Target, a CBM6 domain-containing protein from a Myxococcales bacterium: MATKANFEVIWFYQHLGDNEGDLPTNAQWEGDATSERVFHIEGRPTGTGYITLQVYDVEQNDHQIKINGRFLPGYDIRPSGTKTWATWTDVIEHDVLRQGRNTIQIVRNRSDHDNFIIDNVIVHWKEQG
Binder, a 93-residue minibinder, as it starts: DDDDEDEDEDDEMKEMLKERVARMLLAVLHAMAAFADEDDEDDEDAEELRQLYNFALNVNAATNISDFENAEQAFRQRVQKALRRFKERRRAQ

Computed backbone of the complex, before any changes:
Amino acid sequence: MATKANFEVIWFYQHLGDNEGDLPTNAQWEGDATSERVFHIEGRPTGTGYITLQVYDVEQNDHQIKINGRFLPGYDIRPSGTKTWATWTDVIEHDVLRQGRNTIQIVRNRSDHDNFIIDNVIVHWKEQG
Amino acid sequence: DDDDEDEDEDDEMKEMLKERVARMLLAVLHAMAAFADEDDEDDEDAEELRQLYNFALNVNAATNISDFENAEQAFRQRVQKALRRFKERRRAQ
Repeated sequence: MATKANFEVIWFYQHLGDNEGDLPTNAQWEGDATSERVFHIEGRPTGTGYITLQVYDVEQNDHQIKINGRFLPGYDIRPSGTKTWATWTDVIEHDVLRQGRNTIQIVRNRSDHDNFIIDNVIVHWKEQG
Repeated sequence: DDDDEDEDEDDEMKEMLKERVARMLLAVLHAMAAFADEDDEDDEDAEELRQLYNFALNVNAATNISDFENAEQAFRQRVQKALRRFKERRRAQ
């Protein structure tokens, strides 16, 4: 029963926020949440995984990552700085990812006026099979 | 600064997009390196990484927004193809 590392890249490049014209970018405007994306895991995921996110112009805390309908705990997406890219990594607890169909979506903190871009997201896991 | 909004926005967008591509490349290279097995380096994996790097150079060489967007799209398509082939190779091993 060998365990293998695996990963999946999810390409959002979507603008979240409350003002479509706030960023001079060609990213797809989505408002409060990205489109929901589907990815597949062939083997059985084991242990913890992690997620890496590329973000632009994040000025507020508490934007959230939702996987399989469940929000990841803690501070998921931290500020990158005005007109600045950052790369953040967060842990995916065991039992969040599942064999077969998984969904992912980024949801902004609606209590503020932050406008930012979520670009690519990379989900990493280990699997048996 | 908003003194000349049309030209300033074009320049800011170009710089933002250039850094976007560099970060996409680094993130993909990191993921492929973390996925790689230490048993043997695969010549096909090395070639895919070389091609990805060349596509990223084409994006950085673009001189206008239209050419940049076209090169970026080609880079993304190449990354998706490279990732699919990389995973198929690892599954076959």

CBM6 domains are best known as carbohydrate-binding modules. The site used here is a patch of strands and loops rich in aromatic residues: the target's F7, W11, Y13, Y56 and W85, with charged E8, E42, K83 and D119 around them. The binder lays two helices across it. From helix 1, M16, E19, R20 and R23 gather around W85, while A31 and F35 reach F7. From helix 3, R76, V79 and Q80 meet W11, L83 meets F7 and V9, and K87 and R91 pair with E8 and E42. The structures are models, and each effect on binding is read from a calculated score of the interface, not from an experiment.

Each design below alters the working design, the best one so far, and replaces it only if predicted to bind better.

The first design is E9L/R23E, both on helix 1. E9 only grazes the target's P24. R23 does far more: its side chain hydrogen-bonds to T87 and to the backbone of W85 and lies against W85 and A86, while its own backbone bonds to Q54. The E9L/R23E change seems to hurt badly, by prediction, and the working design stays as it is. The model gives no trustworthy placement, so no new contacts can be read. One likely factor is that glutamate reverses the charge of an arginine with many partners.

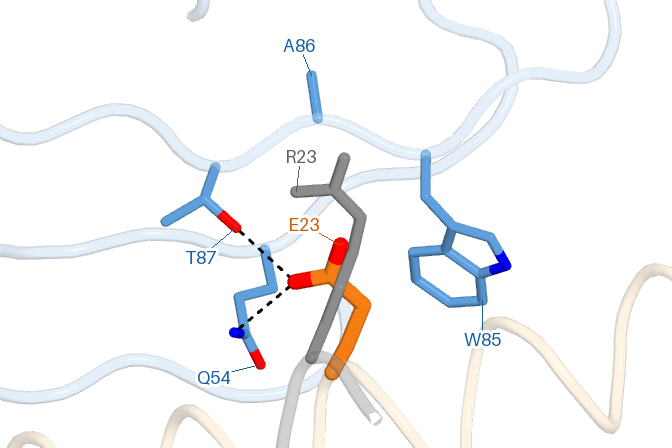
Close-up of the binder's R23E, with the old side chain in gray, the new one in orange and the target's Q54, W85, A86 and T87 in blue. The close-ups each come from a single predicted structure, whose polar contacts are dashed; the description keeps to bonds found in a majority of the models.

Next comes M16Q/E19Q/R20Q, three replacements along helix 1. M16 covers T25, Y56 and W85, and its backbone bonds to W85. E19 rests on W85. R20 lies against Y13 and W85 and forms a salt bridge with D119. After M16Q/E19Q/R20Q, the binder is predicted to hold on to the target much more loosely than the working design does, so none is kept. The pose is again unreliable. Losing the positive charge opposite D119 may contribute.

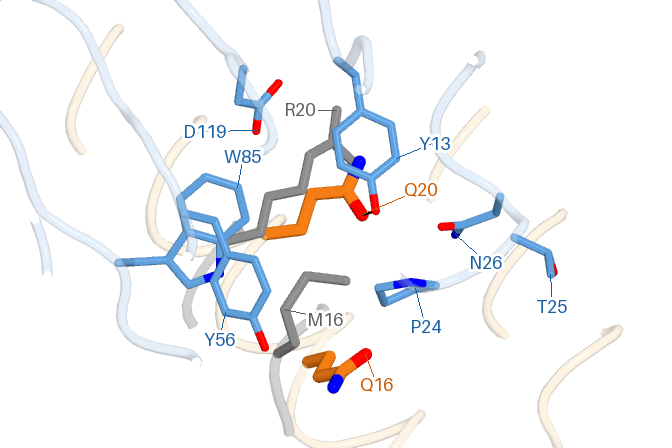
Close-up of M16Q and R20Q on the binder, with the target's Y13, P24, T25, N26, Y56, W85 and D119.

The next design is E19W/M24I. E19 rests on the target's W85, and M24 lies against W11. Curator note — with E19W/M24I in place, the binder plausibly binds the target worse, according to the prediction, and the working design is unchanged. I24 still covers W11, but W19 makes only slight contact with W85. The bulky tryptophan perhaps fits poorly there.

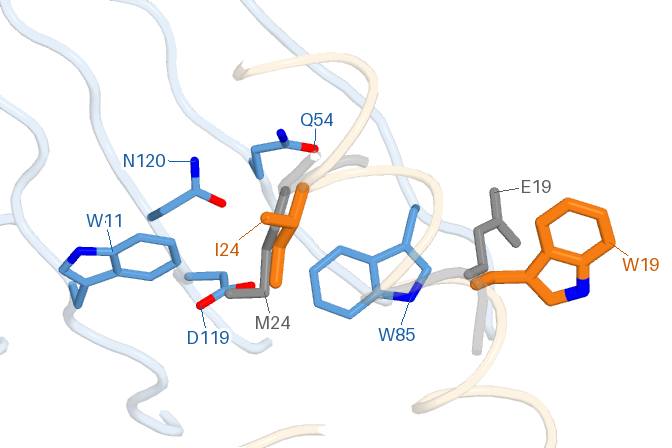
Close-up of M24I and E19W on the binder, with the target's W11, Q54, W85, D119 and N120.

N70E/L83V moves to helix 3. N70 has no lasting contact with the target, while L83 packs against F7 and V9. Owing to N70E/L83V, the complex is predicted to strengthen, and both replacements enter the working design. E70 still touches nothing steadily, and V83 keeps F7 but loses V9. The contacts do not explain the gain.

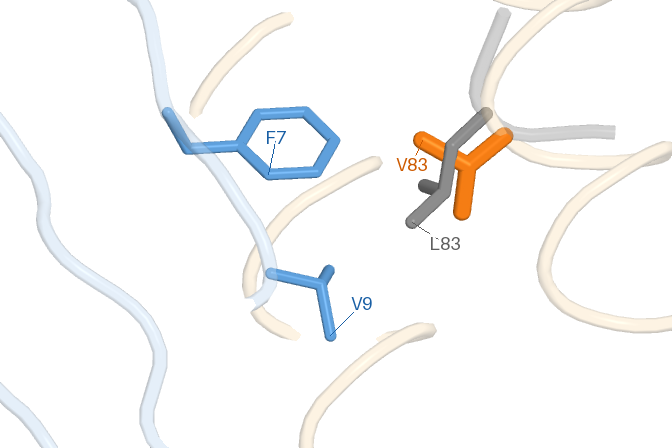
Close-up of L83V on the binder, with the target's F7 and V9.

R20Y/A31M returns to helix 1. R20 has its salt bridge with D119 and its packing on Y13 and W85; A31 is a small residue set against F7 and I122. If R20Y/A31M is made, binding to the target is likely to be far poorer, as modelled, and the working design stands. No dependable pose emerges. Tyrosine cannot replace arginine's charge, and methionine may be too large where alanine sits.

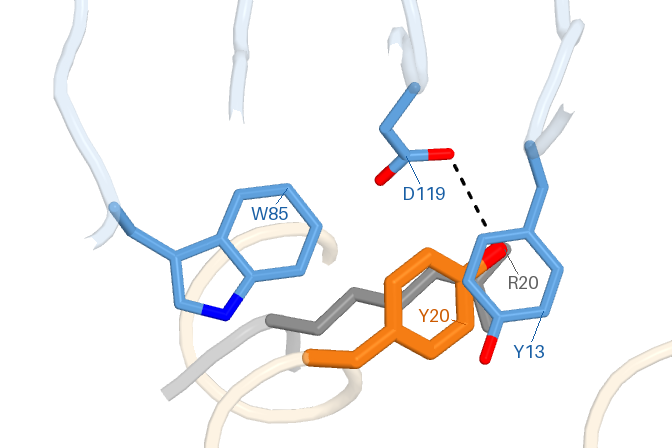
Close-up of R20Y on the binder, with the target's Y13, W85 and D119.

E9D/E69I/K87G spans both helices. E9 now has no steady contact. E69 hydrogen-bonds to N26. K87 packs on F7, bonds to its backbone and forms a salt bridge with E8. The E9D/E69I/K87G change seems to hurt, by prediction, and is not kept. I69 and G87 are left with only faint touches, to N26 and N6. Elsewhere M32, V83 and F86 gain packing, but H30 loses its hydrogen bond to Y50. The missing salt bridge with E8 is a reasonable suspect.

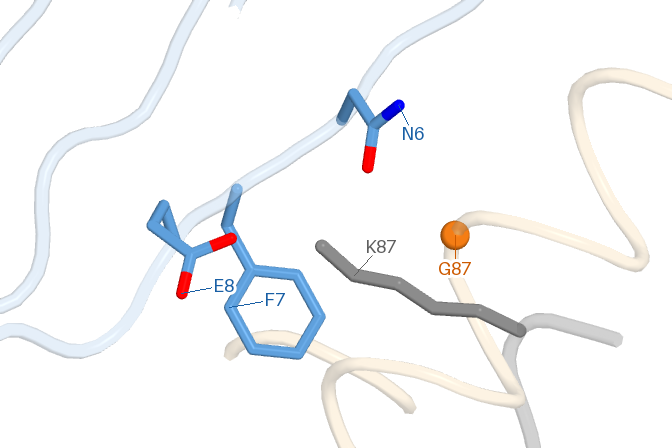
Close-up of K87G on the binder, with the target's N6, F7 and E8.

In E19T/R20E, two neighbors on helix 1 change: E19, which rests on W85, and R20, which pairs with D119 and packs on Y13 and W85. After E19T/R20E, the binder is expected to hold on to the target much more loosely than the working design does, and the latter remains. There is no reliable pose to inspect. A glutamate at 20 would place like charges near each other, a probable penalty beside D119.

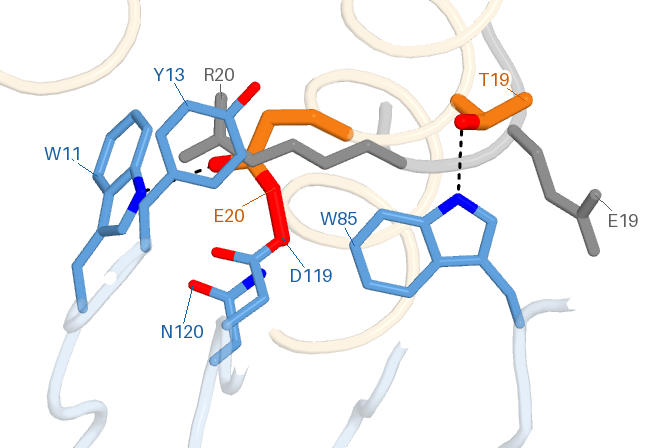
Close-up of R20E and E19T on the binder, with the target's W11, Y13, W85, D119 and N120.

R23N/A31H alters the arginine that bonds to T87 and to the backbone of W85, along with the alanine against F7 and I122. Curator note — with R23N/A31H in place, the binder plausibly binds the target much worse, as computed, and neither replacement is carried forward. The placement cannot be trusted. Asparagine is shorter and uncharged, so it may not reach arginine's partners.

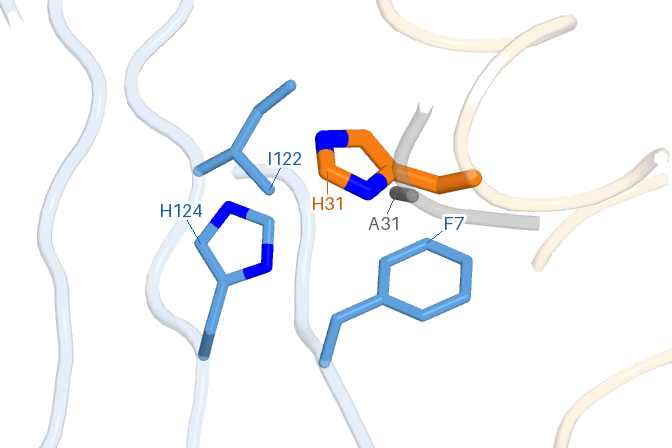
Close-up of A31H on the binder, with the target's F7, I122 and H124.

M16V/R20M/E69S touches three contact positions: M16 over T25, Y56 and W85; R20 at Y13, W85 and D119; and E69, bonded to N26. Owing to M16V/R20M/E69S, the complex is predicted to weaken, and the working design is retained. V16 loses T25, M20 keeps its packing without the salt bridge, and S69 still bonds to N26. E12 also loses its salt bridge with K83. The lost charge pairs may explain the drop.

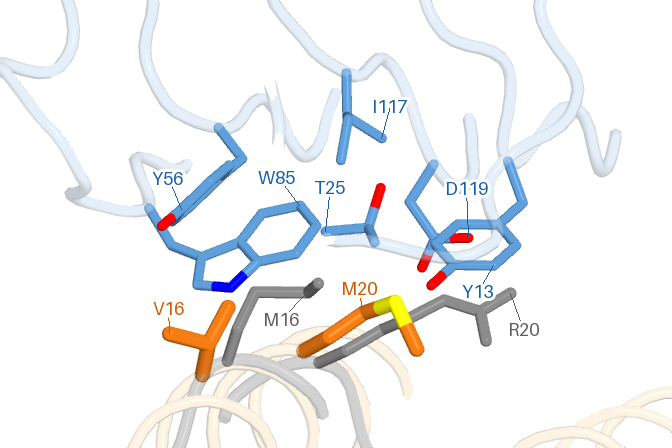
Close-up of R20M and M16V on the binder, with the target's Y13, T25, Y56, W85, I117 and D119.

M24Q/K87I pairs a helix 1 residue that packs on W11 with the helix 3 lysine that holds F7 and E8. If M24Q/K87I is made, binding to the target is likely to be much poorer, by prediction, and the working design carries on unaltered. No confident placement results. Isoleucine cannot form the salt bridge with E8, which may be part of the cause.

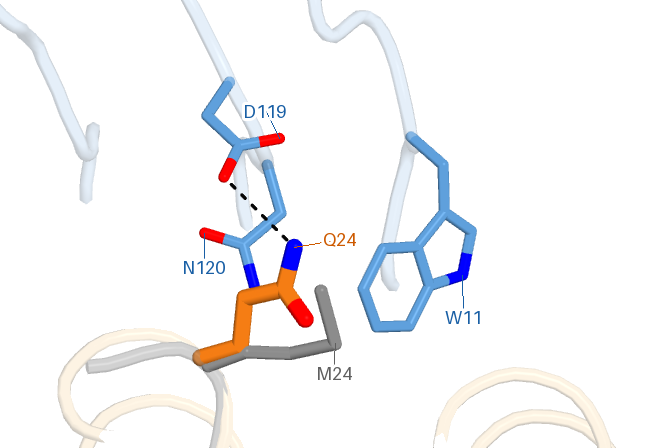
Close-up of M24Q on the binder, with the target's W11, D119 and N120.

M13L/M24S/A34E places three replacements on helix 1. M13 packs on T25, M24 on W11, and A34 lightly brushes A5 and Y50. The M13L/M24S/A34E change seems to help, by prediction, and all three join the working design. L13 keeps T25. S24 keeps W11 and adds a hydrogen bond to N120. E34 bonds to Y50 and H124, though H30 gives up its own bond to Y50. The added polar contacts probably matter, but the three effects cannot be separated.

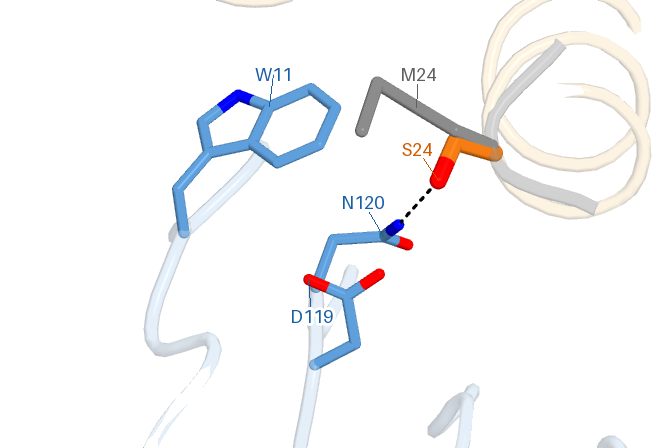
Close-up of M24S on the binder, with the target's W11, D119 and N120.

M16Q/V79L combines the methionine over T25, Y56 and W85 with the helix 3 valine on W11. After M16Q/V79L, the binder is predicted to hold on to the target more loosely than the working design does, so neither is kept. Yet Q16 retains Y56 and W85 and gains hydrogen bonds to T25 and the backbone of P24, and L79 still packs on W11. The contacts alone would not suggest a loss; burying a polar side chain among aromatics may carry a cost.

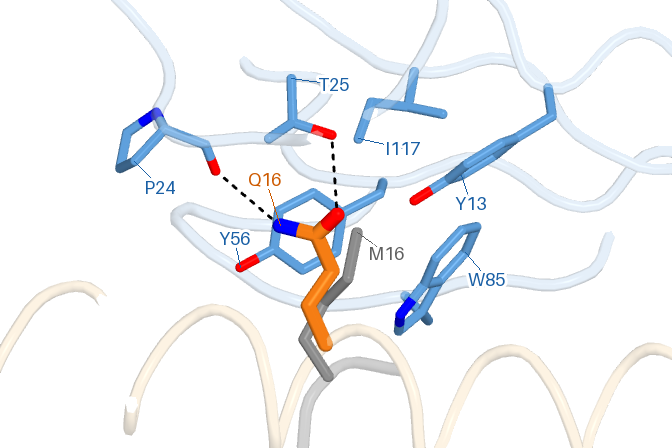
Close-up of M16Q on the binder, with the target's Y13, P24, T25, Y56, W85 and I117.

R20Y/R76D replaces two arginines: R20, bound to D119 and packed on Y13 and W85, and R76, which lies on W11 from helix 3. Curator note — with R20Y/R76D in place, the binder plausibly binds the target much worse, in the model's estimate, and the working design holds its place. The pose is not reliable. Both replacements remove positive charge, and at 20 that costs the partner of D119.

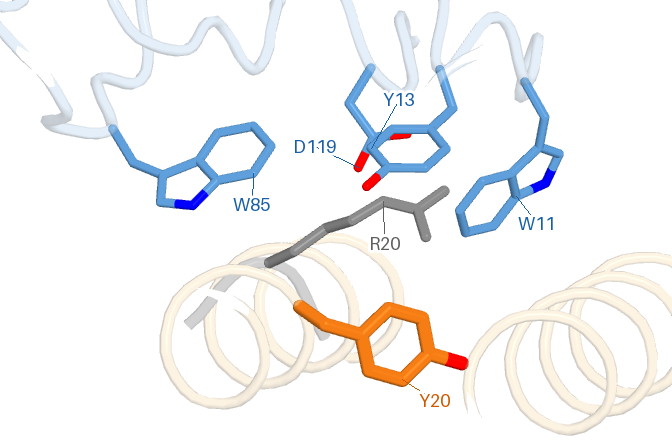
Close-up of R20Y on the binder, laid onto the earlier design's pose, with the target's W11, Y13, W85 and D119.

M16Y/E19R/K87R enlarges M16, reverses the charge of E19 on W85, and keeps a positive charge at K87, which now also bonds to N6. Owing to M16Y/E19R/K87R, the complex is predicted to weaken, and nothing is carried forward. Y16 gains a hydrogen bond to Y13 and packing on I117; R87 keeps its salt bridge with E8 but loses its contacts with N6 and its packing on F7; R19 barely meets W85. With gains and losses mixed, the contacts leave the reason open.

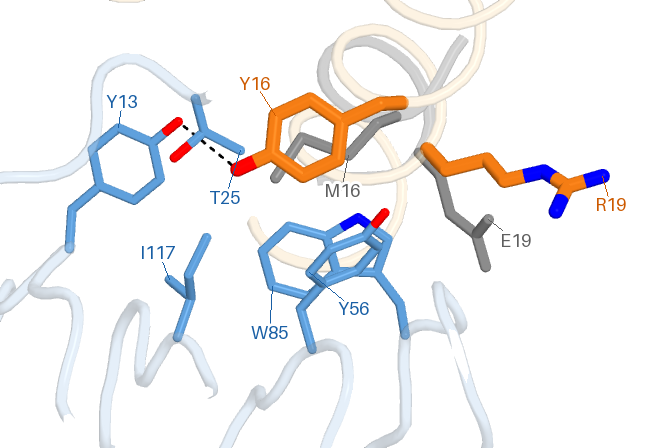
Close-up of M16Y and E19R on the binder, with the target's Y13, T25, Y56, W85 and I117.

E69L/V79L stays on helix 3. E69 now only skims N26, and V79 packs on W11. If E69L/V79L is made, binding to the target is likely to be far better, by prediction, and both replacements enter the working design. L69 still only skims N26, and L79 still covers W11. V83 now reaches W11 and F86 reaches F7, while S24 and R76 let go of W11. Extra greasy surface near the aromatics may help, though the contacts hardly account for so large a gain.

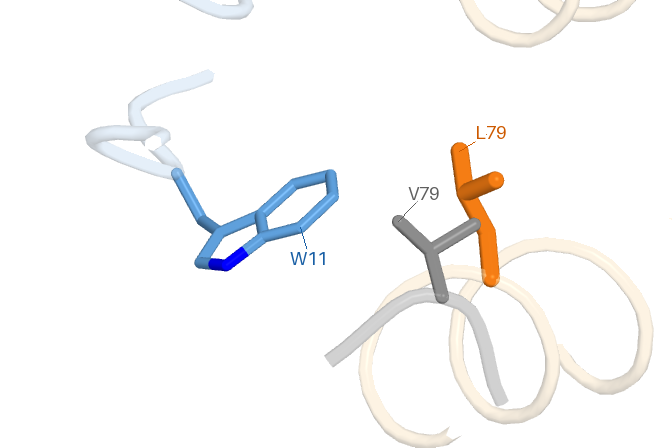
Close-up of V79L on the binder, with the target's W11.

M16Q/R20Q again addresses M16, over T25, Y56 and W85, and R20, with its salt bridge to D119. The M16Q/R20Q change seems to hurt badly, by prediction, and the working design stays. Q16 adds bonds to T25 and the backbone of P24, and Q20 keeps its packing and a hydrogen bond to D119. What is missing is the charge pairing, a likely weakness.

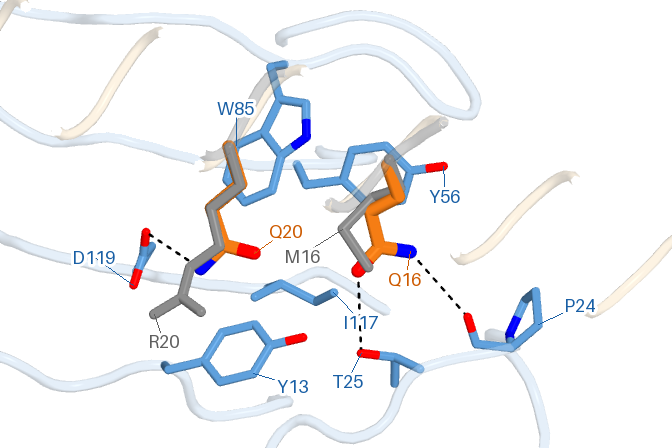
Close-up of M16Q and R20Q on the binder, with the target's Y13, P24, T25, Y56, W85, I117 and D119.

D6E/R20Q joins D6, which has no steady contact, to the same arginine. After D6E/R20Q, the binder is modelled as holding on to the target more loosely than the working design does, and it is set aside. E6 still touches nothing steadily. Q20 keeps Y13, W85 and a hydrogen bond to D119, so the lost charge is again the plainest candidate.

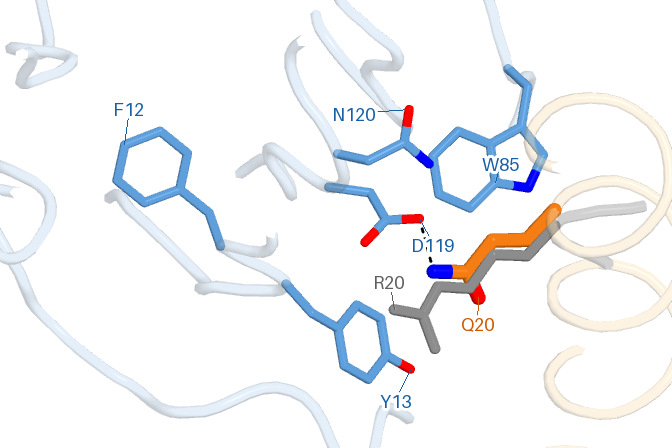
Close-up of R20Q on the binder, with the target's F12, Y13, W85, D119 and N120.

The best design overall is therefore the working design after E69L/V79L. It carries M13L, M24S, A34E, E69L, N70E, V79L and L83V, and is predicted to bind far better than the starting binder.

Final binder: DDDDEDEDEDDELKEMLKERVARSLLAVLHAMAEFADEDDEDDEDAEELRQLYNFALNVNAATNISDFLEAEQAFRQRLQKAVRRFKERRRAQ

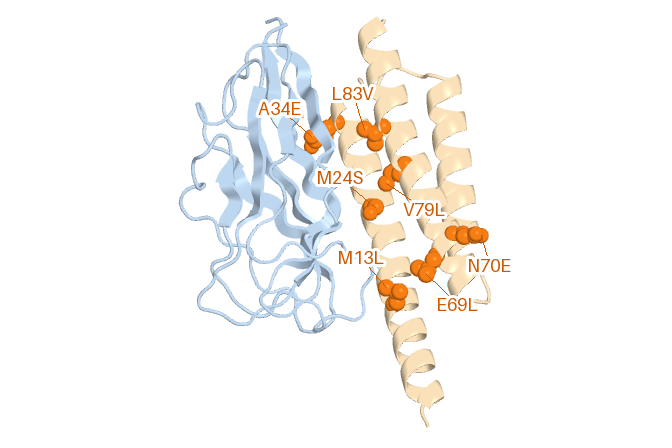
The whole final complex, target in pale blue and binder in pale orange, with the side chains that differ from the start as orange spheres.

The predictions favor a binder that meets this target's aromatic patch with packing and its charged rim with opposite charge. The clearest position is 20: glutamine, tyrosine, glutamate and methionine all fare worse there, always alongside other replacements, which supports an arginine facing D119. Position 23 also appears to want arginine, for T87 and W85, and 87 a lysine, for E8 and F7, since even arginine does not improve on it in company. At 16, methionine outlasts glutamine, valine and tyrosine, even when the newcomers add hydrogen bonds. At 19, glutamate on W85 outlasts every alternative tried, and at 31 a small alanine seems to suit F7 and I122 better than methionine or histidine.

Other positions have room to improve. Serine at 24 and glutamate at 34 offer polar partners to N120, Y50 and H124, while leucines at 69 and 79 belong to the most favorable step, though neither is tested alone. What to avoid is giving up the positive charge facing D119 or E8, crowding the alanine at 31, or judging a design by its number of hydrogen bonds.